Mutating an antibody Fv against a KOW domain-containing protein

The target was a KOW domain-containing protein from a marine sediment metagenome, possibly just one domain of it. The site spanned several strands and a glycine-rich loop.

Target: MLEIAPASEFKLRPGMLVLGKVNHTQVPGKISRITRGEVVVDFSGTGYGFTKAMRRRNLQVVLTRKARII

Starting antibody: VH: EVQLQQSGPGLVKPSQTLSLTCAISGDSVRNIIAFWNWIRQSPSRGLEWLGRTFYNSKWNNDYAVSVKSRITINPDTSKNQFSLQLNSVTPEDTAVYYCARLAHDADVPGSPPTLDVWGQGTMVTVSS VL: QAVVTQPASVSGSPGQSITISCTGTSSDVRYMDYISWYQQHPGKAPKLIIYEVTKRPSGISYRFSGSKSGNTASLTISGLQAEDEANYYCSSQAKLLSFGGGTKVTVL

This is the structural model for those sequences.
Amino acid sequence: MLEIAPASEFKLRPGMLVLGKVNHTQVPGKISRITRGEVVVDFSGTGYGFTKAMRRRNLQVVLTRKARII
Amino acid sequence: EVQLQQSGPGLVKPSQTLSLTCAISGDSVRNIIAFWNWIRQSPSRGLEWLGRTFYNSKWNNDYAVSVKSRITINPDTSKNQFSLQLNSVTPEDTAVYYCARLAHDADVPGSPPTLDVWGQGTMVTVSS
Amino acid sequence: QAVVTQPASVSGSPGQSITISCTGTSSDVRYMDYISWYQQHPGKAPKLIIYEVTKRPSGISYRFSGSKSGNTASLTISGLQAEDEANYYCSSQAKLLSFGGGTKVTVL
């Protein structure tokens, strides 16, 4: 079973799997790009829209082998 | 690897409830990067998505508008399964029913979710 | 109201290439960015052969390739073989999941 951790604990990169809330529903997405203040997450293919700019504090990283860098 | 095994009756009388079960091996119904779907296929309508259940913070459902008033999809975490109930069936509900996983590949960064695993299919006939 | 449309049938001779089109009914071309293709032989479940327009899952022959231009995605089968005779479905995931009507491929 996959685990999650706050995005603040990671160096975020495009392609990472994250959980973000879209219309009160927690949905997996992938990071498309990172700007100074926001993380652009791509929810395409989930049925929950396309990209959405989100604050880092509102994201959780899905713990995969590649995401477990500390 | 991940496999989906379907079970349930192949014959249902009109006005009754169609009930099918999909057992999951090699994955968890609680997988936070997966969606658990029911899809049916008939000569007249082709492949038709019916709905899904998925877990993220809570259980969530999405249903196709065409069946929304009659459909229920439920997880069973203790058995690692999910079910389909379709109420008040008619002969137009005769189809092959499939369960399928829509999932991200945790090992491939940036990939979209795909319907990568399908059950074997269950032919359901609605007839007197 | 289909989200994508496909031709009903396509045929080709062994060794030739054939192409199946999948055209979106929406003016928003982003609906076509995540087209998947499924192969289905009679009596069997659909099998994913192309995802994200162009990508092949492990174990899928390089003879299958995908592309898109504007509002149309395409599946190309090169070196056509008898085993390729099947139904092929494109699927859009831009909203909730939807399928095209399917294309029967006949190998002559």
């Amino acid at each position: 079973m996959l685990e999650i951790a706050p995005a603040s604990e990671f160096k975020l990169r495009p392609g990472m799997l994250v959980l973000g809330k879209v219309n009160h529903t927690q949905v997996p997405g992938k990071i498309s790009r990172i700007t100074r203040g926001e993380v652009v997450v791509d929810f395409s293919g989930t049925g929950y829209g396309f990209t959405k700019a989100m604050r880092r504090r509102n994201l959780q990283v899905v713990l995969t082998r590649k995401a477990r860098i500390i | 690897e991940v496999q989906l095994q379907q079970s349930g009756p192949g014959l249902v009388k009109p006005s009754q409830t169609l009930s099918l079960t999909c057992a999951i091996s090699g994955d968890s119904v609680r997988n936070i990067i997966a969606f658990w779907n029911w899809i049916r296929q008939s000569p007249s309508r082709g492949l038709e998505w019916l709905g899904r259940t998925f877990y993220n913070s809570k259980w969530n459902n999405d249903y196709a508008v065409s069946v929304k008033s009659r459909i229920t999809i439920n997880p069973d975490t203790s058995k690692n399964q999910f079910s389909l109930q379709l109420n008040s069936v008619t002969p137009e509900d005769t189809a092959v029913y499939y369960c399928a996983r829509l999932a991200h590949d945790a090992d491939v960064p940036g990939s979209p979710p795909t319907l990568d695993v399908w059950g074997q299919g269950t032919m359901v006939t609605v007839s007197s | 109201q289909a989200v994508v449309t496909q031709p009903a049938s396509v045929s080709g001779s062994p060794g030739q290439s054939i192409t199946i089109s999948c055209t979106g009914t929406s003016s928003d071309v982003r609906y076509m960015d995540y087209i998947s293709w499924y192969q289905q032989h009679p009596g069997k479940a659909p099998k994913l052969i192309i995802y994200e327009v162009t990508k092949r899952p492990s174990g899928i022959s390089y003879r299958f390739s995908g592309s898109k231009s504007g509002n149309t995605a395409s599946l190309t089968i090169s070196g056509l073989q008898a085993e390729d005779e099947a139904n092929y479905y494109c699927s859009s995931q831009a909203k909730l999941l939807s399928f095209g009507g399917g294309t029967k491929v006949t190998v002559l």

Numbering runs sequentially along each chain. At the outset, the heavy chain covered target L2, L17, P28 and V62, the light chain reached D42 and F50, and both met the loop around G45. All structures and interface effects described here were computed, not measured.

1. Mutating I to E at heavy position 33 appeared to weaken predicted binding greatly. The isoleucine had rested against target L2, L17 and V62; with glutamate, the complex could not be modelled with confidence. Burying a charge in that hydrophobic patch was probably too costly.

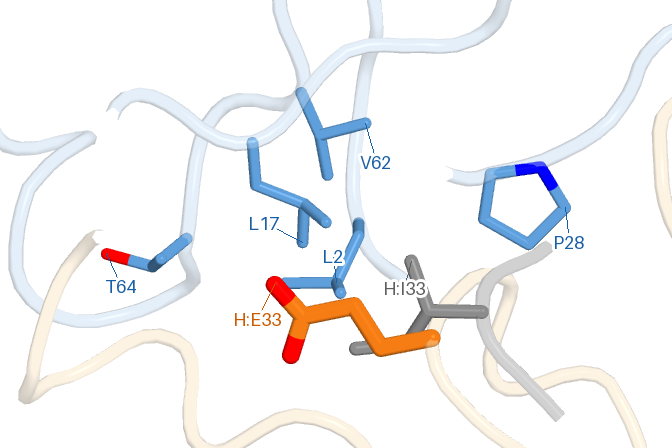
Heavy I33E near target L2, L17 and V62, with the old side chain gray, the new one orange and target residues blue. Dashes in these pictures mark polar contacts in a single prediction; some don't hold up in repeat predictions, and the text doesn't count them.

2. Versus the current lead, still the starting antibody, N to W at heavy position 60 with S to Y at heavy position 111 gave a far weaker predicted binder. Both original residues had only grazed the target. W60 packed against target T25, while Y111 lay against G29 and K30 and hydrogen-bonded to the D42, F43 and G45 backbone. Light Q93 lost its packing on target G45, but the contacts hardly explained so large a drop.

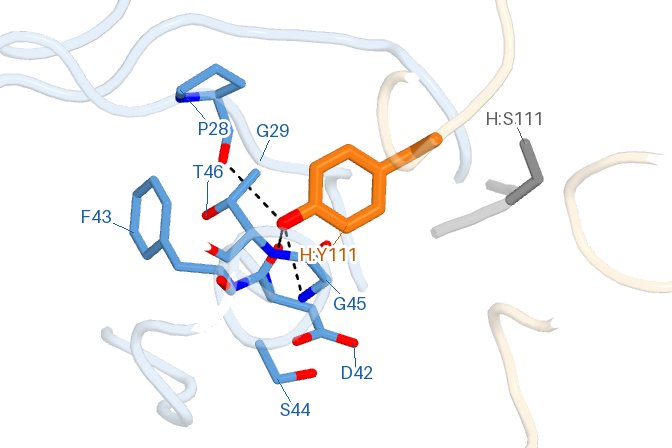
Heavy S111Y near target G29, D42, F43 and G45.

3. With P to E at heavy position 109, predicted binding improved, and this mutant became the current lead. Proline had touched only target G15. Glutamate kept that contact, reached M16 and K66, and formed a salt bridge with R13. An acid seemed well suited to this basic corner.

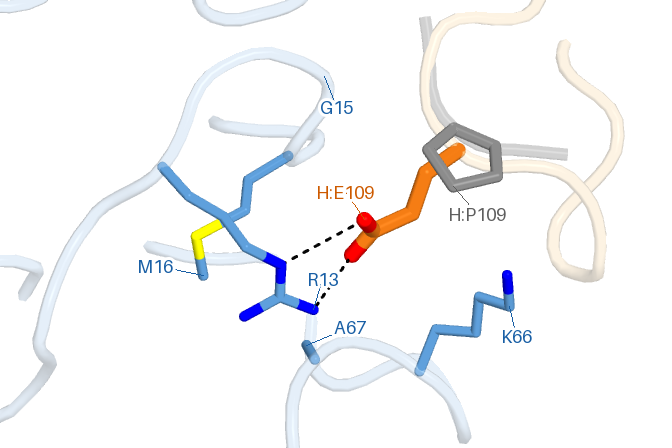
Heavy P109E near target R13, G15, M16 and K66.

4. Changing S to N at heavy position 28 and L to F at heavy position 102 seemed, in the model, to weaken binding. Neither original residue had made much contact, whereas N28 packed against target M1 and F102 against T46. However, heavy H104 came off target P28, and heavy S57 lost a hydrogen bond to Q26. The added bulk may have displaced its neighbours, though neither mutation could be blamed individually.

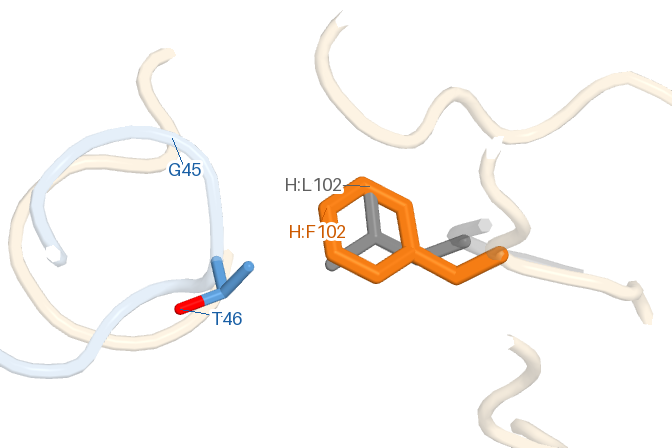
Heavy L102F beside target G45 and T46.

5. Against the current lead, P to A at light position 57 gave about an equally good predicted binder and was not kept. Neither residue in this CDR-L2 position made lasting contact with the target.

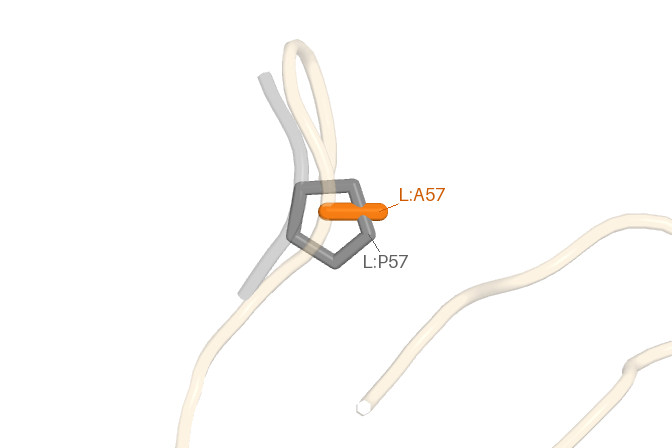
Light P57A, with no target residue close enough to draw.

6. For P to D at heavy position 112 with Y to G at light position 31, predicted binding got worse. Proline had only brushed target K30; aspartate formed a salt bridge with it and touched G45. Glycine gave up the tyrosine's packing against target F50, and light R30 lost F50 too. Lost aromatic packing or a loosened CDR-H3 could have outweighed the new charge pair.

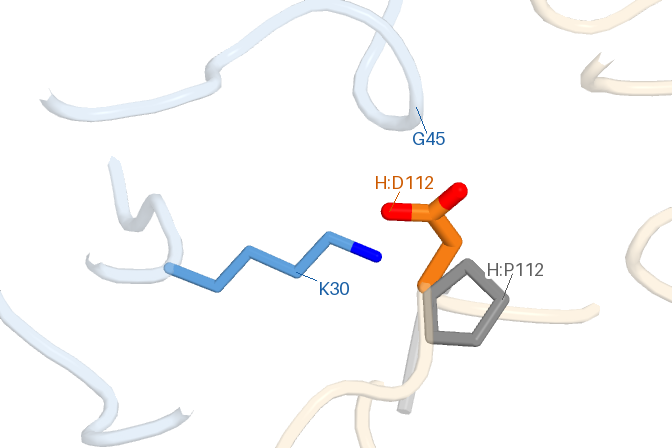
Heavy P112D near target K30 and G45.

7. Combining P to L at heavy position 112 with Y to Q at light position 34 appeared to reduce predicted binding sharply. Leucine packed more closely on target K30 than proline had. Glutamine still touched target S44 but lacked the tyrosine's hydrogen bond to D42, and several heavy-chain contacts slipped as well. Either mutation could have been responsible.

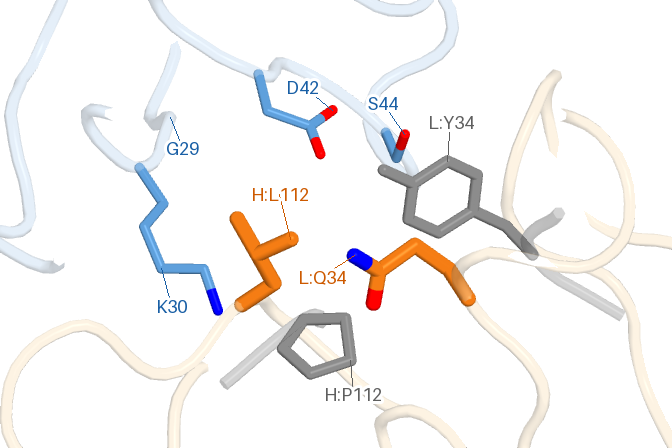
Light Y34Q and heavy P112L near target K30, D42 and S44.

8. Relative to the current lead, P to D at heavy position 112 alone gave a much weaker predicted binder. The salt bridge to target K30 formed again, but the aspartate also sat near the like-charged D42. Since every mutant replacing this proline fared worse, its ring may have been holding the loop in shape. Why the drop was smaller alongside light Y31G was unclear.

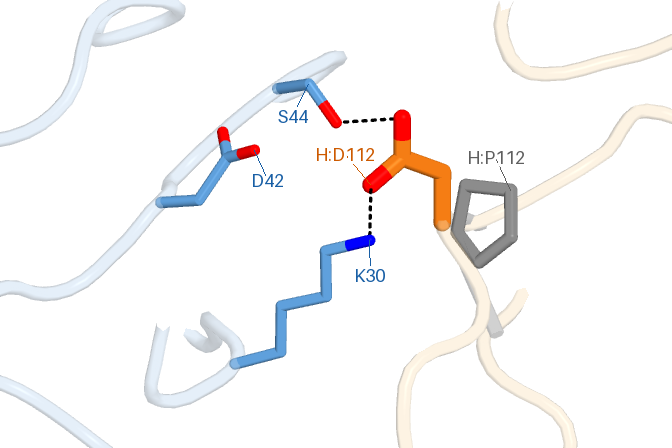
Heavy P112D near target K30, D42 and S44.

9. When it came to F to I at heavy position 54 with P to G at heavy position 113, predicted binding fell steeply. Phenylalanine had lain against target T25 and Y48, whereas isoleucine met P28 instead. Glycine kept little of the proline's contact with target G45. Heavy D62 also came away from target Y48, so poorer cover of that ring and a floppier CDR-H3 were both plausible causes.

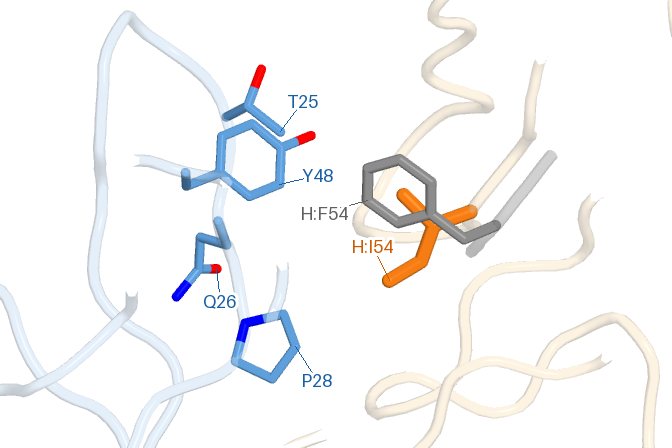
Heavy F54I near target T25, P28 and Y48.

10. Mutating L to W at light position 96 seemed to strengthen predicted binding, and the mutant became the current lead. Leucine had scarcely reached target G47, while tryptophan packed against both G47 and Y48. A glycine leaves its backbone exposed, which probably gave the broad indole a surface to lie on.

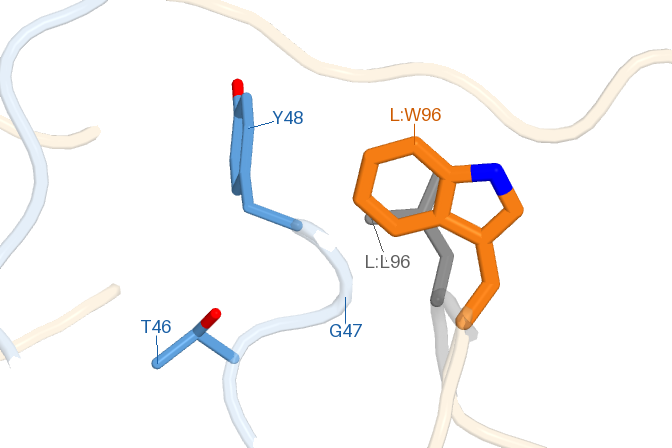
Light L96W beside target T46, G47 and Y48.

11. Versus the current lead, L to Y at heavy position 102 gave a weaker predicted binder. Leucine had only skimmed target G45; tyrosine packed against it and hydrogen-bonded to its backbone. In exchange, heavy P113 and light Q93 both lost their packing there. Together with the earlier phenylalanine mutant, this suggested that an aromatic ring here crowded existing contacts.

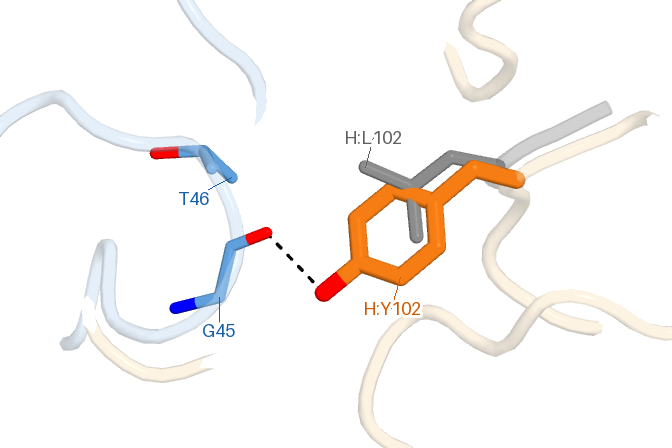
Heavy L102Y beside target G45 and T46.

12. With H to Y at heavy position 104 and Q to T at light position 93, predicted binding got better, and both were carried into the current lead. Tyrosine kept the histidine's contacts with target L17 and P28, added G29 and T46, and hydrogen-bonded to the P28 backbone. Threonine, like glutamine, packed against target G45 and bonded to its backbone. Fuller packing at heavy 104 was an attractive explanation, but neither mutation was tried alone.

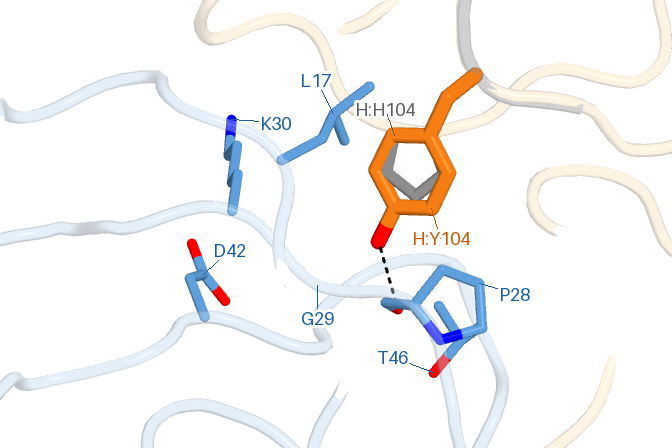
Heavy H104Y near target L17, P28, G29 and T46.

13. Changing K to S at light position 95 appeared to leave predicted binding about the same, and was not kept. Lysine had grazed target G47 and Y48, and serine only G47, so there was probably little to lose.

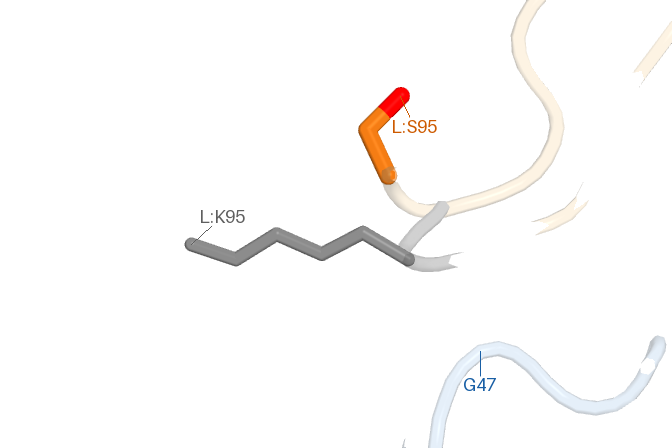
Light K95S near target G47.

14. Compared with the current lead, Y to F at heavy position 104 gave a similar predicted binder, and tyrosine stayed. Phenylalanine kept the packing against target L17, P28, G29 and T46 but could not hydrogen-bond to P28. The ring therefore seemed to matter more than the hydroxyl.

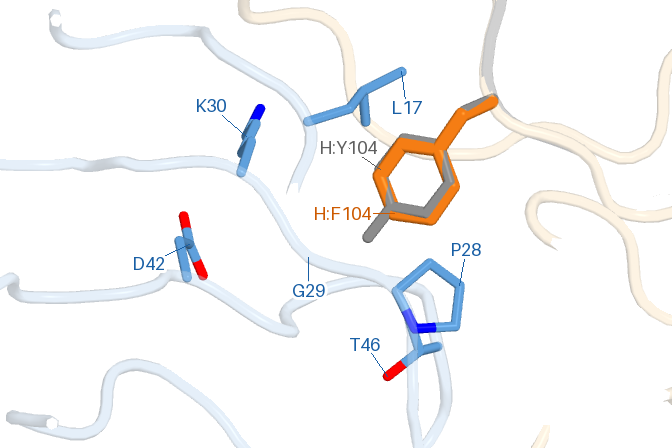
Heavy Y104F near target L17, P28, G29 and T46.

15. As for Y to W at heavy position 104, predicted binding declined. Tryptophan still touched target L17, P28 and T46 but lost G29 and the hydrogen bond, while heavy I32 came off target V62. Since phenylalanine had managed without that bond, the larger ring's fit was the likelier problem.

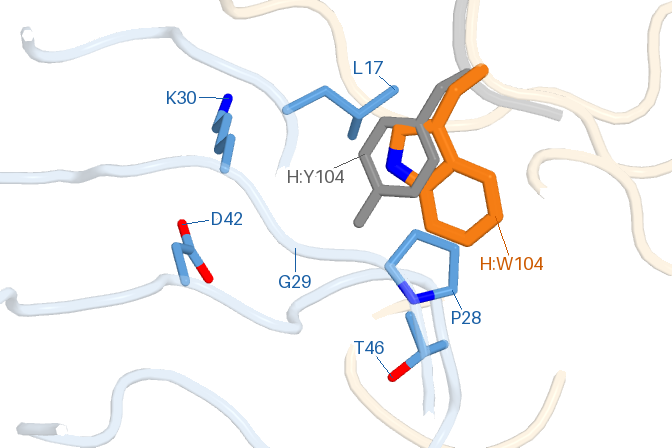
Heavy Y104W near target L17, P28, G29 and T46.

16. Pairing T to L at light position 93 with A to W at light position 94 seemed to weaken predicted binding greatly. Leucine lost the threonine's hydrogen bond to target G45 and made only glancing contacts. Tryptophan packed against target F50, as alanine already had, and heavy D62 lost its hold on target Y48. The lost bonds, the added bulk or both may have unsettled this side of the interface.

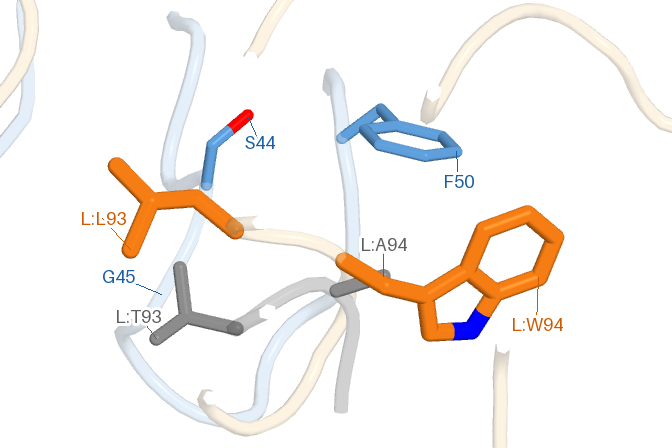
Light T93L and A94W near target S44, G45 and F50.

17. Against the current lead, R to E at heavy position 30 gave a roughly equal predicted binder and was not kept. Arginine had packed against target M1, which glutamate only brushed, and light E52 lost its salt bridge to target K30. Neither loss seemed to count for much.

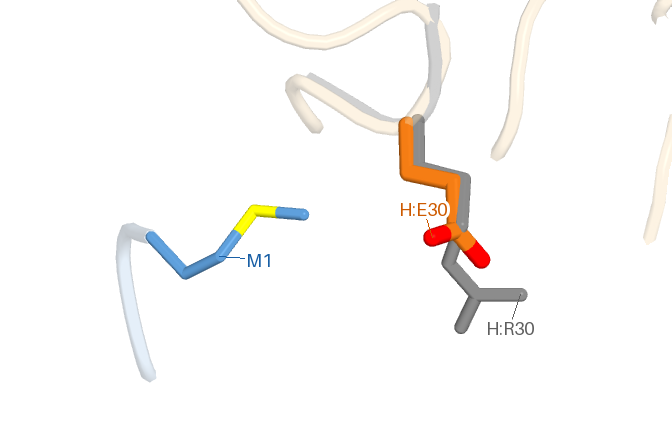
Heavy R30E near target M1.

The best design was the lead from mutant 12, carrying heavy P109E and H104Y with light Q93T and L96W. Its interface was modelled confidently, and it was predicted to bind far better than the starting antibody.

Final antibody: VH: EVQLQQSGPGLVKPSQTLSLTCAISGDSVRNIIAFWNWIRQSPSRGLEWLGRTFYNSKWNNDYAVSVKSRITINPDTSKNQFSLQLNSVTPEDTAVYYCARLAYDADVEGSPPTLDVWGQGTMVTVSS VL: QAVVTQPASVSGSPGQSITISCTGTSSDVRYMDYISWYQQHPGKAPKLIIYEVTKRPSGISYRFSGSKSGNTASLTISGLQAEDEANYYCSSTAKWLSFGGGTKVTVL

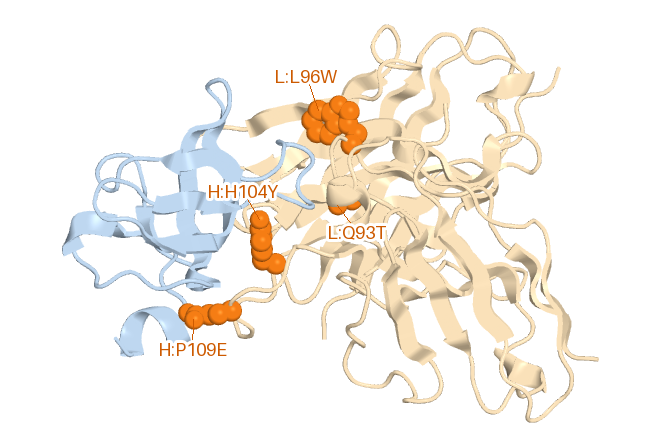
The final complex, with the target pale blue, the antibody pale orange and the changed side chains as orange spheres.

The predictions favored a hydrophobic residue at heavy 33 against target L2, L17 and V62, an acid at heavy 109 facing R13 and K66, and tryptophan at light 96 over G47 and Y48. At heavy 104, tyrosine or phenylalanine suited the surface around target P28. On evidence from paired mutations only, they also favored keeping aromatics at heavy 54 and light 31 and 34, proline at heavy 113, a polar residue at light 93 and a small one at light 94. They disfavored an acid at heavy 33, aromatic bulk at heavy 102, tryptophan at heavy 104 and loss of the proline at heavy 112, even for a new salt bridge. Added contacts tended to help when those around them stayed intact.